The binder, a nanobody, covers a surface of strands and loops on a GFA family protein from Pseudomonadota, where hydrophobic side chains lie among acidic ones, and reaches across to the target's C-terminal tail. All structures and binding outcomes described here are computed, and none comes from an assay.

Target sequence: MALEGGCACGAIRYRLTADPTDASYCHCTTCRRSAGAPVQAFASVPREAFELLQGEPSRWRSSEQSERLFCGSCGTQLAMVAPDHPEIDFTLASLDQPEAVPPGFHIWTRSQIGWFEVKDDLPRHLRRSVDD

Starting nanobody: QVQLAESGGGLVQAGGSLRLSCAASGRTDIIYYMGWFRQAPGKERDFVAGILFKNDYKYYADSVKGRFTITRDNYKNTLYLQMDSLKPEDTAVYYCKGLWGSSSILDYEDVWGQGTLVTVSS

Modelled complex:
């Protein structure tokens, strides 16, 4: 069965037509602030595998290379894209069944909030995994 | 840490074929994606085709679907682009690109080759 998800208000719905990869927690400052939360969690699918079923997300160009997709009505963060990157990152928390795609590692733990801890034995990277 | 070297470019008549190769060296075990891009004179660099190593998922630009085929060898160190039914508008410098890290746009590095020229004459 294909995985589906959407924003909190129901205005935006999507479907994943490929198996997600590289699910992770990102503790970076931009991820925390954009979500208003201590962490975000993402996984990737090929860009064409992120199929909008309903609605059109708003976009915020968060850097020269990336845009964050979110619901303009309720603010739910849904995905990120980059122009030269083959995959789209979608937020795990916006899935209807988030338990189906558990995170496999943490990135940017150097920016992790000190009062926020996640109990697991997953690999942790101070910055990106490529920096290790 | 990773180096890419393209070969196989040249001059070919319209309707002809070429096969481009991209040899990866160095820490090739960390590469999760390789792809081909091209840049015609005066144009921006455009995506052509790519392959995800984890599941062999292949991407093609609409302009090349059905004519170009991306493959890699069984040892996973060389990427190929078979280009059939070539047209003059395929004329460009073709670049090989590799990505490593994770598939996340927050967690990758890239490397580009030097490029190989393909000229398709009518």
């Amino acid at each position: 069965m294909a995985l589906e998800g959407g924003c909190a208000c129901g205005a935006i719905r999507y479907r994943l037509t490929a198996d997600p990869t590289d699910a992770s927690y990102c503790h970076c400052t931009t991820c925390r602030r954009s979500a208003g939360a201590p962490v975000q969690a993402f996984a990737s699918v090929p860009r064409e595998a992120f199929e909008l079923l309903q609605g059109e997300p708003s976009r915020w160009r968060s850097s020269e290379q990336s845009e964050r997709l979110f619901c303009g009505s309720c603010g739910t963060q849904l995905a990120m894209v980059a122009p030269d990157h083959p995959e789209i990152d979608f937020t795990l928390a916006s899935l209807d069944q988030p338990e189906a795609v558990p995170p496999g590692f943490h990135i940017w733990t150097r920016s992790q909030i000190g009062w926020f801890e996640v109990k697991d034995d997953l690999p942790r990277h101070l910055r990106r995994s490529v920096d290790d | 840490q990773v180096q890419l070297a393209e070969s196989g470019g040249g001059l070919v008549q319209a309707g002809g074929s070429l096969r481009l190769s991209c040899a990866a060296s160095g820490r090739t075990d960390i590469i999760y994606y390789m792809g081909w891009f091209r840049q015609a004179p005066g144009k921006e660099r455009d995506f052509v085709a790519g392959i995800l190593f984890k599941n062999d998922y292949k991407y093609y630009a609409d302009s090349v679907k059905g004519r170009f085929t991306i493959t890699r060898d069984n040892y996973k160190n060389t990427l190929y682009l078979q280009m059939d039914s070539l047209k003059p508008e395929d004329t460009a410098v073709y670049y090989c690109k590799g990505l490593w890290g994770s598939s996340s746009i927050l967690d990758y590095e890239d490397v580009w080759g030097q490029g190989t020229l393909v000229t398709v004459s009518s």

Residues are numbered sequentially along each chain, not by an antibody scheme. Each mutant is compared with the parent, the best design so far.

The first mutant changes tyrosine 32 to phenylalanine in CDR1 and asparagine 55 to arginine in CDR2. Tyr32 only grazes target His85, and Asn55 has no steady partner. Predicted affinity rises sharply, and this mutant becomes the parent. Phe32 rests against His85, while Arg55 forms a salt bridge with target Glu87, hydrogen-bonds to the Asp19 backbone and lies against Pro46. Contacts with target Glu48 and Asp84 are lost elsewhere. A positive charge probably suits this acidic patch, although neither change can be credited alone.

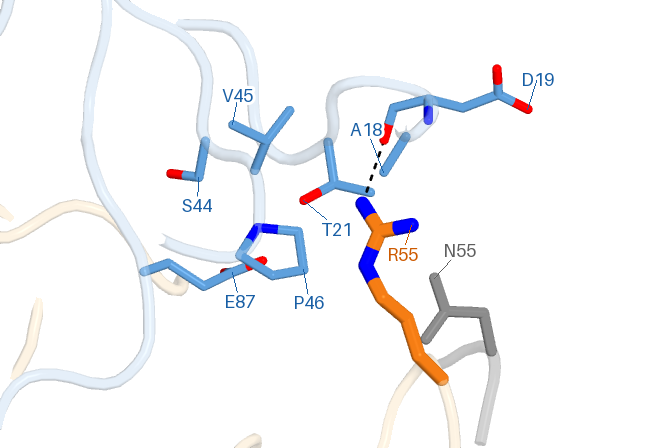
Asparagine 55 (gray) to arginine (orange), with target residues including Asp19, Pro46 and Glu87 in blue. These views use one predicted model apiece and draw its polar contacts as dashes; the description keeps to bonds found in a majority of the models.

In CDR3, serine 102 to proline is paired with isoleucine 105 to valine. Ser102 touches target Asp22, and Ile105 nestles among target Met80, Val81, Ala82, His85 and Asp89. The mutant is predicted to bind far worse. Pro102 makes little contact, Val105 no longer reaches Ala82, and binder Ser103 loses its hydrogen bond to target Ser44. A constrained loop, looser packing or both may be responsible.

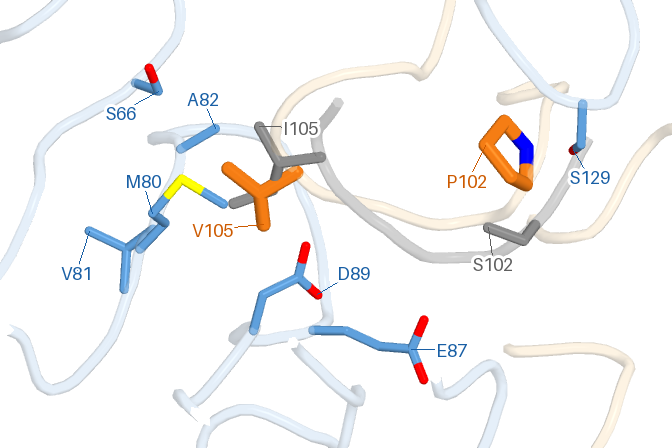
Serine 102 to proline and isoleucine 105 to valine, with target Met80, Val81 and Ala82.

Serine 103 to aspartate replaces a CDR3 hydroxyl that hydrogen-bonds to target Asp22, Ser44 and Glu87. Predicted affinity falls steeply, and no reliable pose emerges. The two target carboxylates would probably repel a third.

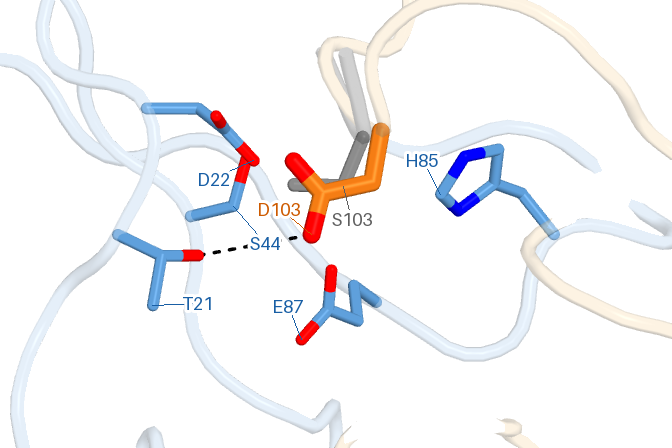
Serine 103 to aspartate, with target Asp22, Ser44 and Glu87.

Aspartate 107 to methionine alters a CDR3 residue that touches target Ile107 and Arg128 and hydrogen-bonds to Ser129. This is expected to be a much weaker binder. Met107 keeps only the Arg128 contact, and a new salt bridge from binder Lys97 to target Asp84 apparently cannot make up for the lost hydrogen bonds.

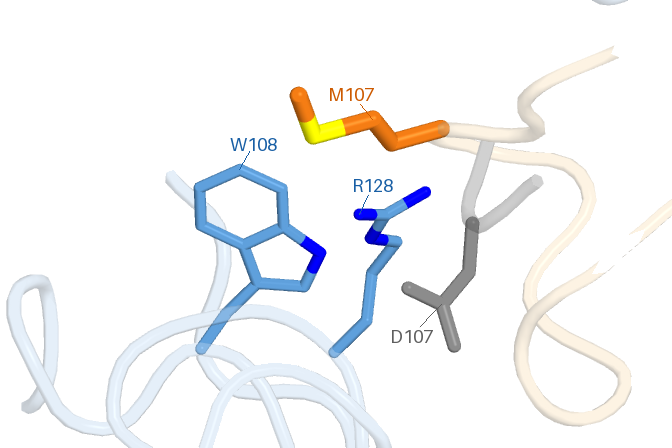
Aspartate 107 to methionine, with target Trp108 and Arg128 and the parent overlaid on the mutant's pose.

Isoleucine 30 to threonine in CDR1 comes with glycine 101 to aspartate in CDR3. Both original residues brush target Val130, and Gly101 also Ser129. Predicted affinity decreases greatly. The complex cannot be modelled with confidence, so contacts offer no explanation, though the loop may need glycine's small size or flexibility.

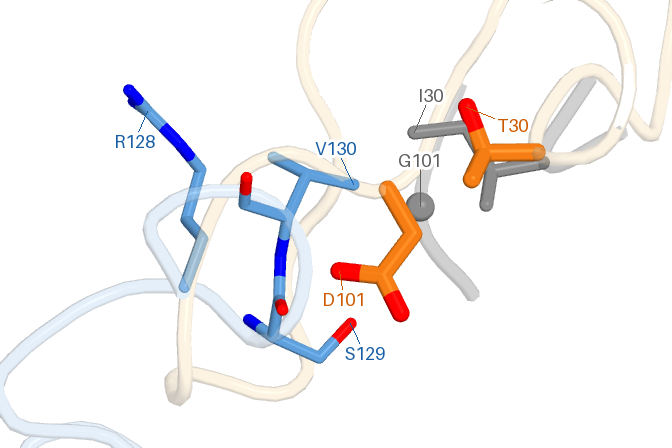
Isoleucine 30 to threonine and glycine 101 to aspartate, overlaid on the parent's pose, with target Ser129 and Val130.

Tyrosine 33 to serine removes a CDR1 ring that lies against target Pro86. The mutant is predicted to bind worse. Ser33 scarcely reaches the proline, and although binder Tyr57 regains contact with target Glu48, the ring packing seems to be worth more.

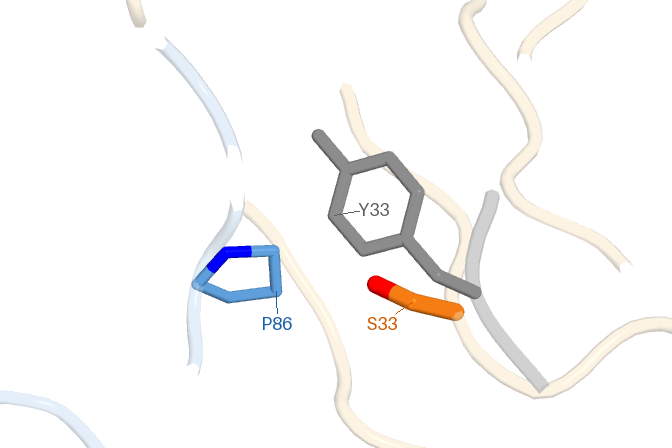
Tyrosine 33 to serine, with target Pro86.

Leucine 99 to glycine removes a CDR3 side chain that also rests on target Pro86. Predicted affinity falls a long way. Gly99 makes no lasting contact, and binder Ser103 loses its bond to target Ser44, though contacts with target Glu48 and Asp84 return. Glycine likely both uncovers the proline and loosens the loop.

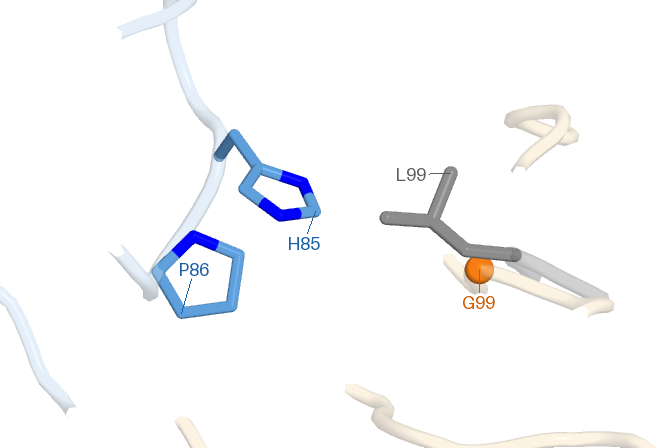
Leucine 99 to glycine, with target His85 and Pro86.

Serine 104 to aspartate is combined with aspartate 107 to leucine. The original residues hydrogen-bond to target Asp89 and Ser129, respectively. A far weaker binder is expected, and its placement is uncertain. Asp104 may repel Asp89, while leucine, like methionine, cannot replace the side-chain hydrogen bonds of Asp107.

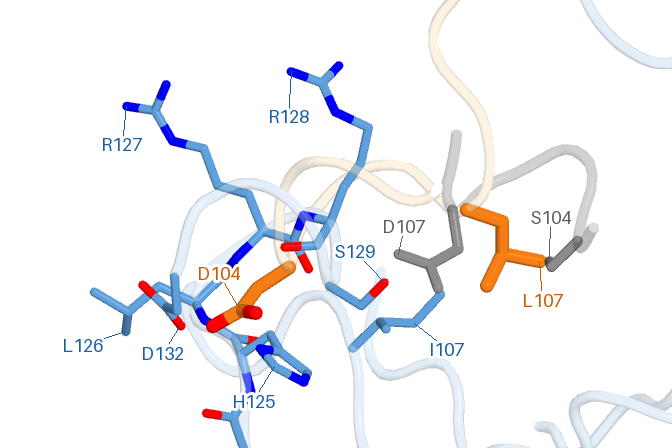
Serine 104 to aspartate and aspartate 107 to leucine, overlaid on the parent's pose, with target Ile107, Arg128 and Ser129.

Isoleucine 105 to phenylalanine enlarges the side chain seated against target Met80, Val81 and Ala82. Predicted affinity decreases sharply. Phe105 keeps the backbone hydrogen bond to target Asp89 and reaches Gln65 and Ser66, but gives up packing against Val81 and Asp89. Shape appears to matter here more than hydrophobic bulk.

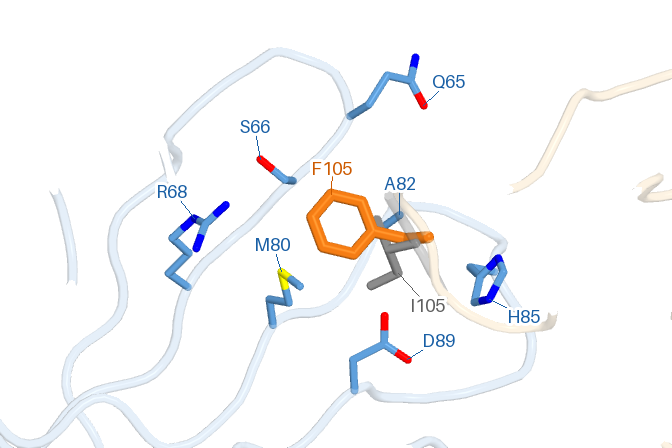
Isoleucine 105 to phenylalanine, with target Gln65, Ser66, Met80 and Asp89.

Serine 102 to alanine and isoleucine 105 to aspartate revisit the contacts with target Asp22 and the Met80 patch. The pair is predicted to bind much worse and yields no dependable pose. Burying a charge on hydrophobic residues near target Asp89 is a plausible cause, but the alanine may contribute.

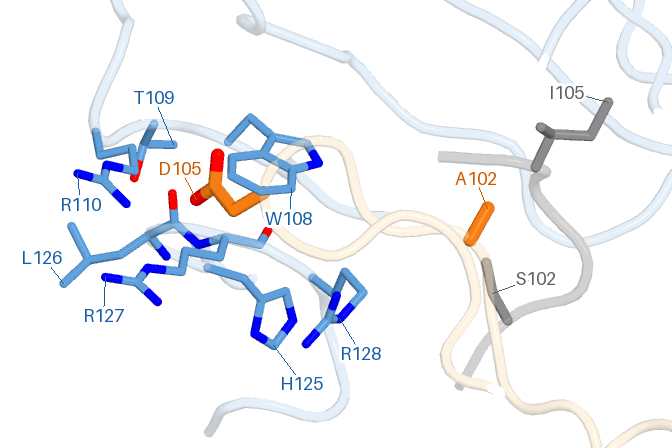
Serine 102 to alanine and isoleucine 105 to aspartate, overlaid on the parent's pose, with target Trp108, Arg127 and Arg128.

Leucine 52 to valine in CDR2 accompanies glycine 101 to aspartate. Leu52 touches target Pro46, Pro86 and Glu87, while Gly101 skims the tail. Predicted affinity falls heavily, leaving the pose unresolved. Both mutants carrying Asp101 fare badly, which casts suspicion on it, but valine could also be too short to span the prolines.

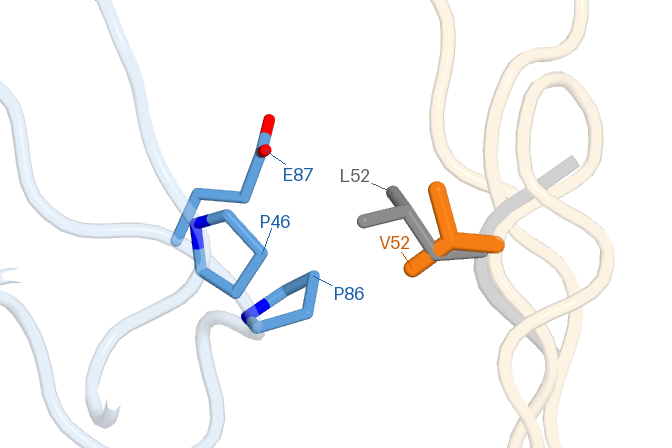
Leucine 52 to valine, overlaid on the parent's pose, with target Pro46, Pro86 and Glu87.

Tyrosine 108 to aspartate replaces a CDR3 ring that leans on target His85. The result is expected to be a much weaker binder. No trustworthy structure is obtained, but a short carboxylate presumably cannot supply the ring's packing.

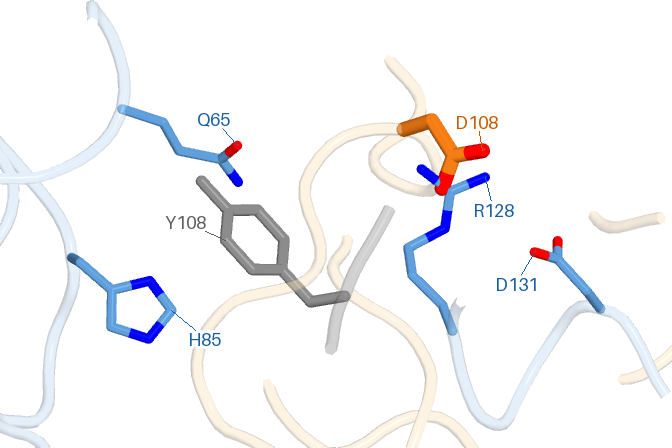
Tyrosine 108 to aspartate, overlaid on the parent's pose, with target His85, Arg128 and Asp131.

Serine 103 to arginine puts a positive charge where the hydroxyl bonds to target Asp22, Ser44 and Glu87. Predicted affinity decreases greatly, and the binder cannot be placed reliably. Since both charges do poorly, this site probably needs a small, neutral hydrogen-bonding group.

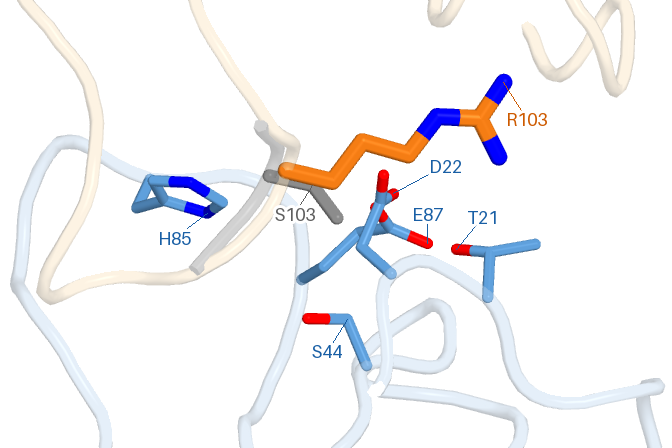
Serine 103 to arginine, with target Asp22, Ser44 and Glu87.

Tryptophan 100 to phenylalanine is joined by leucine 106 to serine, both in CDR3. Trp100 lies on target Val130, and Leu106 on target Cys26 and Met80. This mutant is predicted to bind far worse, with no convincing pose. Losing leucine's hydrophobic contact is a likely cost, though the two effects cannot be separated.

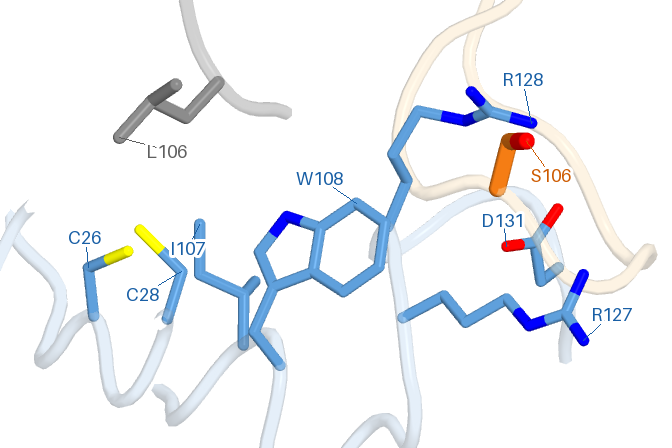
Leucine 106 to serine, overlaid on the parent's pose, with target Cys26, Ile107 and Trp108.

Tryptophan 100 to tyrosine changes only the ring against target Val130. Predicted affinity increases, and the change is kept. Tyr100 still touches Val130, and now binder Arg27 and Asp107 hydrogen-bond to that residue's backbone while binder Glu109 packs against it. The smaller ring may let the tail settle closer.

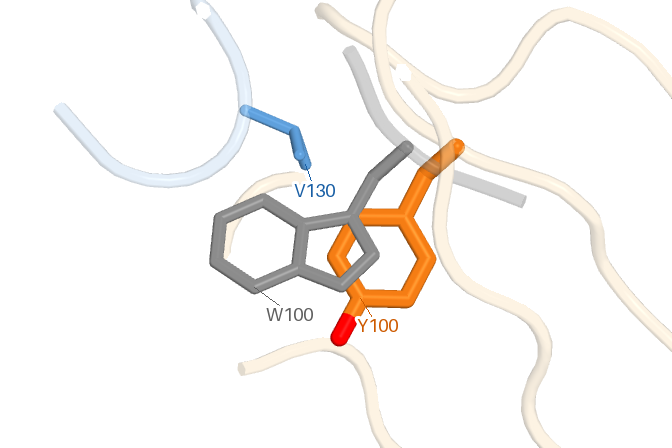
Tryptophan 100 to tyrosine, with target Val130.

The best design thus carries tyrosine 32 to phenylalanine, asparagine 55 to arginine and tryptophan 100 to tyrosine. It is predicted to bind far better than the starting nanobody, with a confidently modelled interface.

Final nanobody: QVQLAESGGGLVQAGGSLRLSCAASGRTDIIFYMGWFRQAPGKERDFVAGILFKRDYKYYADSVKGRFTITRDNYKNTLYLQMDSLKPEDTAVYYCKGLYGSSSILDYEDVWGQGTLVTVSS

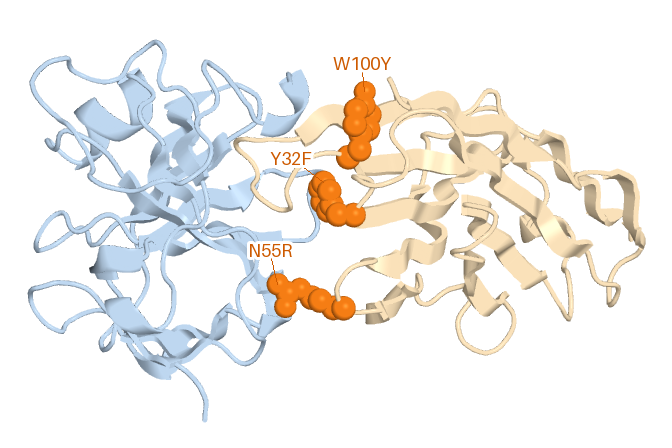
The final complex, with the target pale blue, the binder pale orange and the changed side chains as orange spheres.

Against this target, the predictions favor an interface carried by CDR3: small hydroxyls at binder positions 103 and 104 facing acidic residues, isoleucine at 105 and leucine at 106 on the hydrophobic patch, and aspartate at 107 bonding to the tail, with tyrosine preferred over tryptophan at 100. Around this core they favor aromatic or aliphatic side chains at binder positions 32, 33, 52, 99 and 108, covering target His85 and Pro86, and arginine at 55 near target Glu87. They argue against either charge at 103, reshaping 105, hydrophobic replacements at 107, trimming the side chains over Pro86, and adding aspartates to CDR3.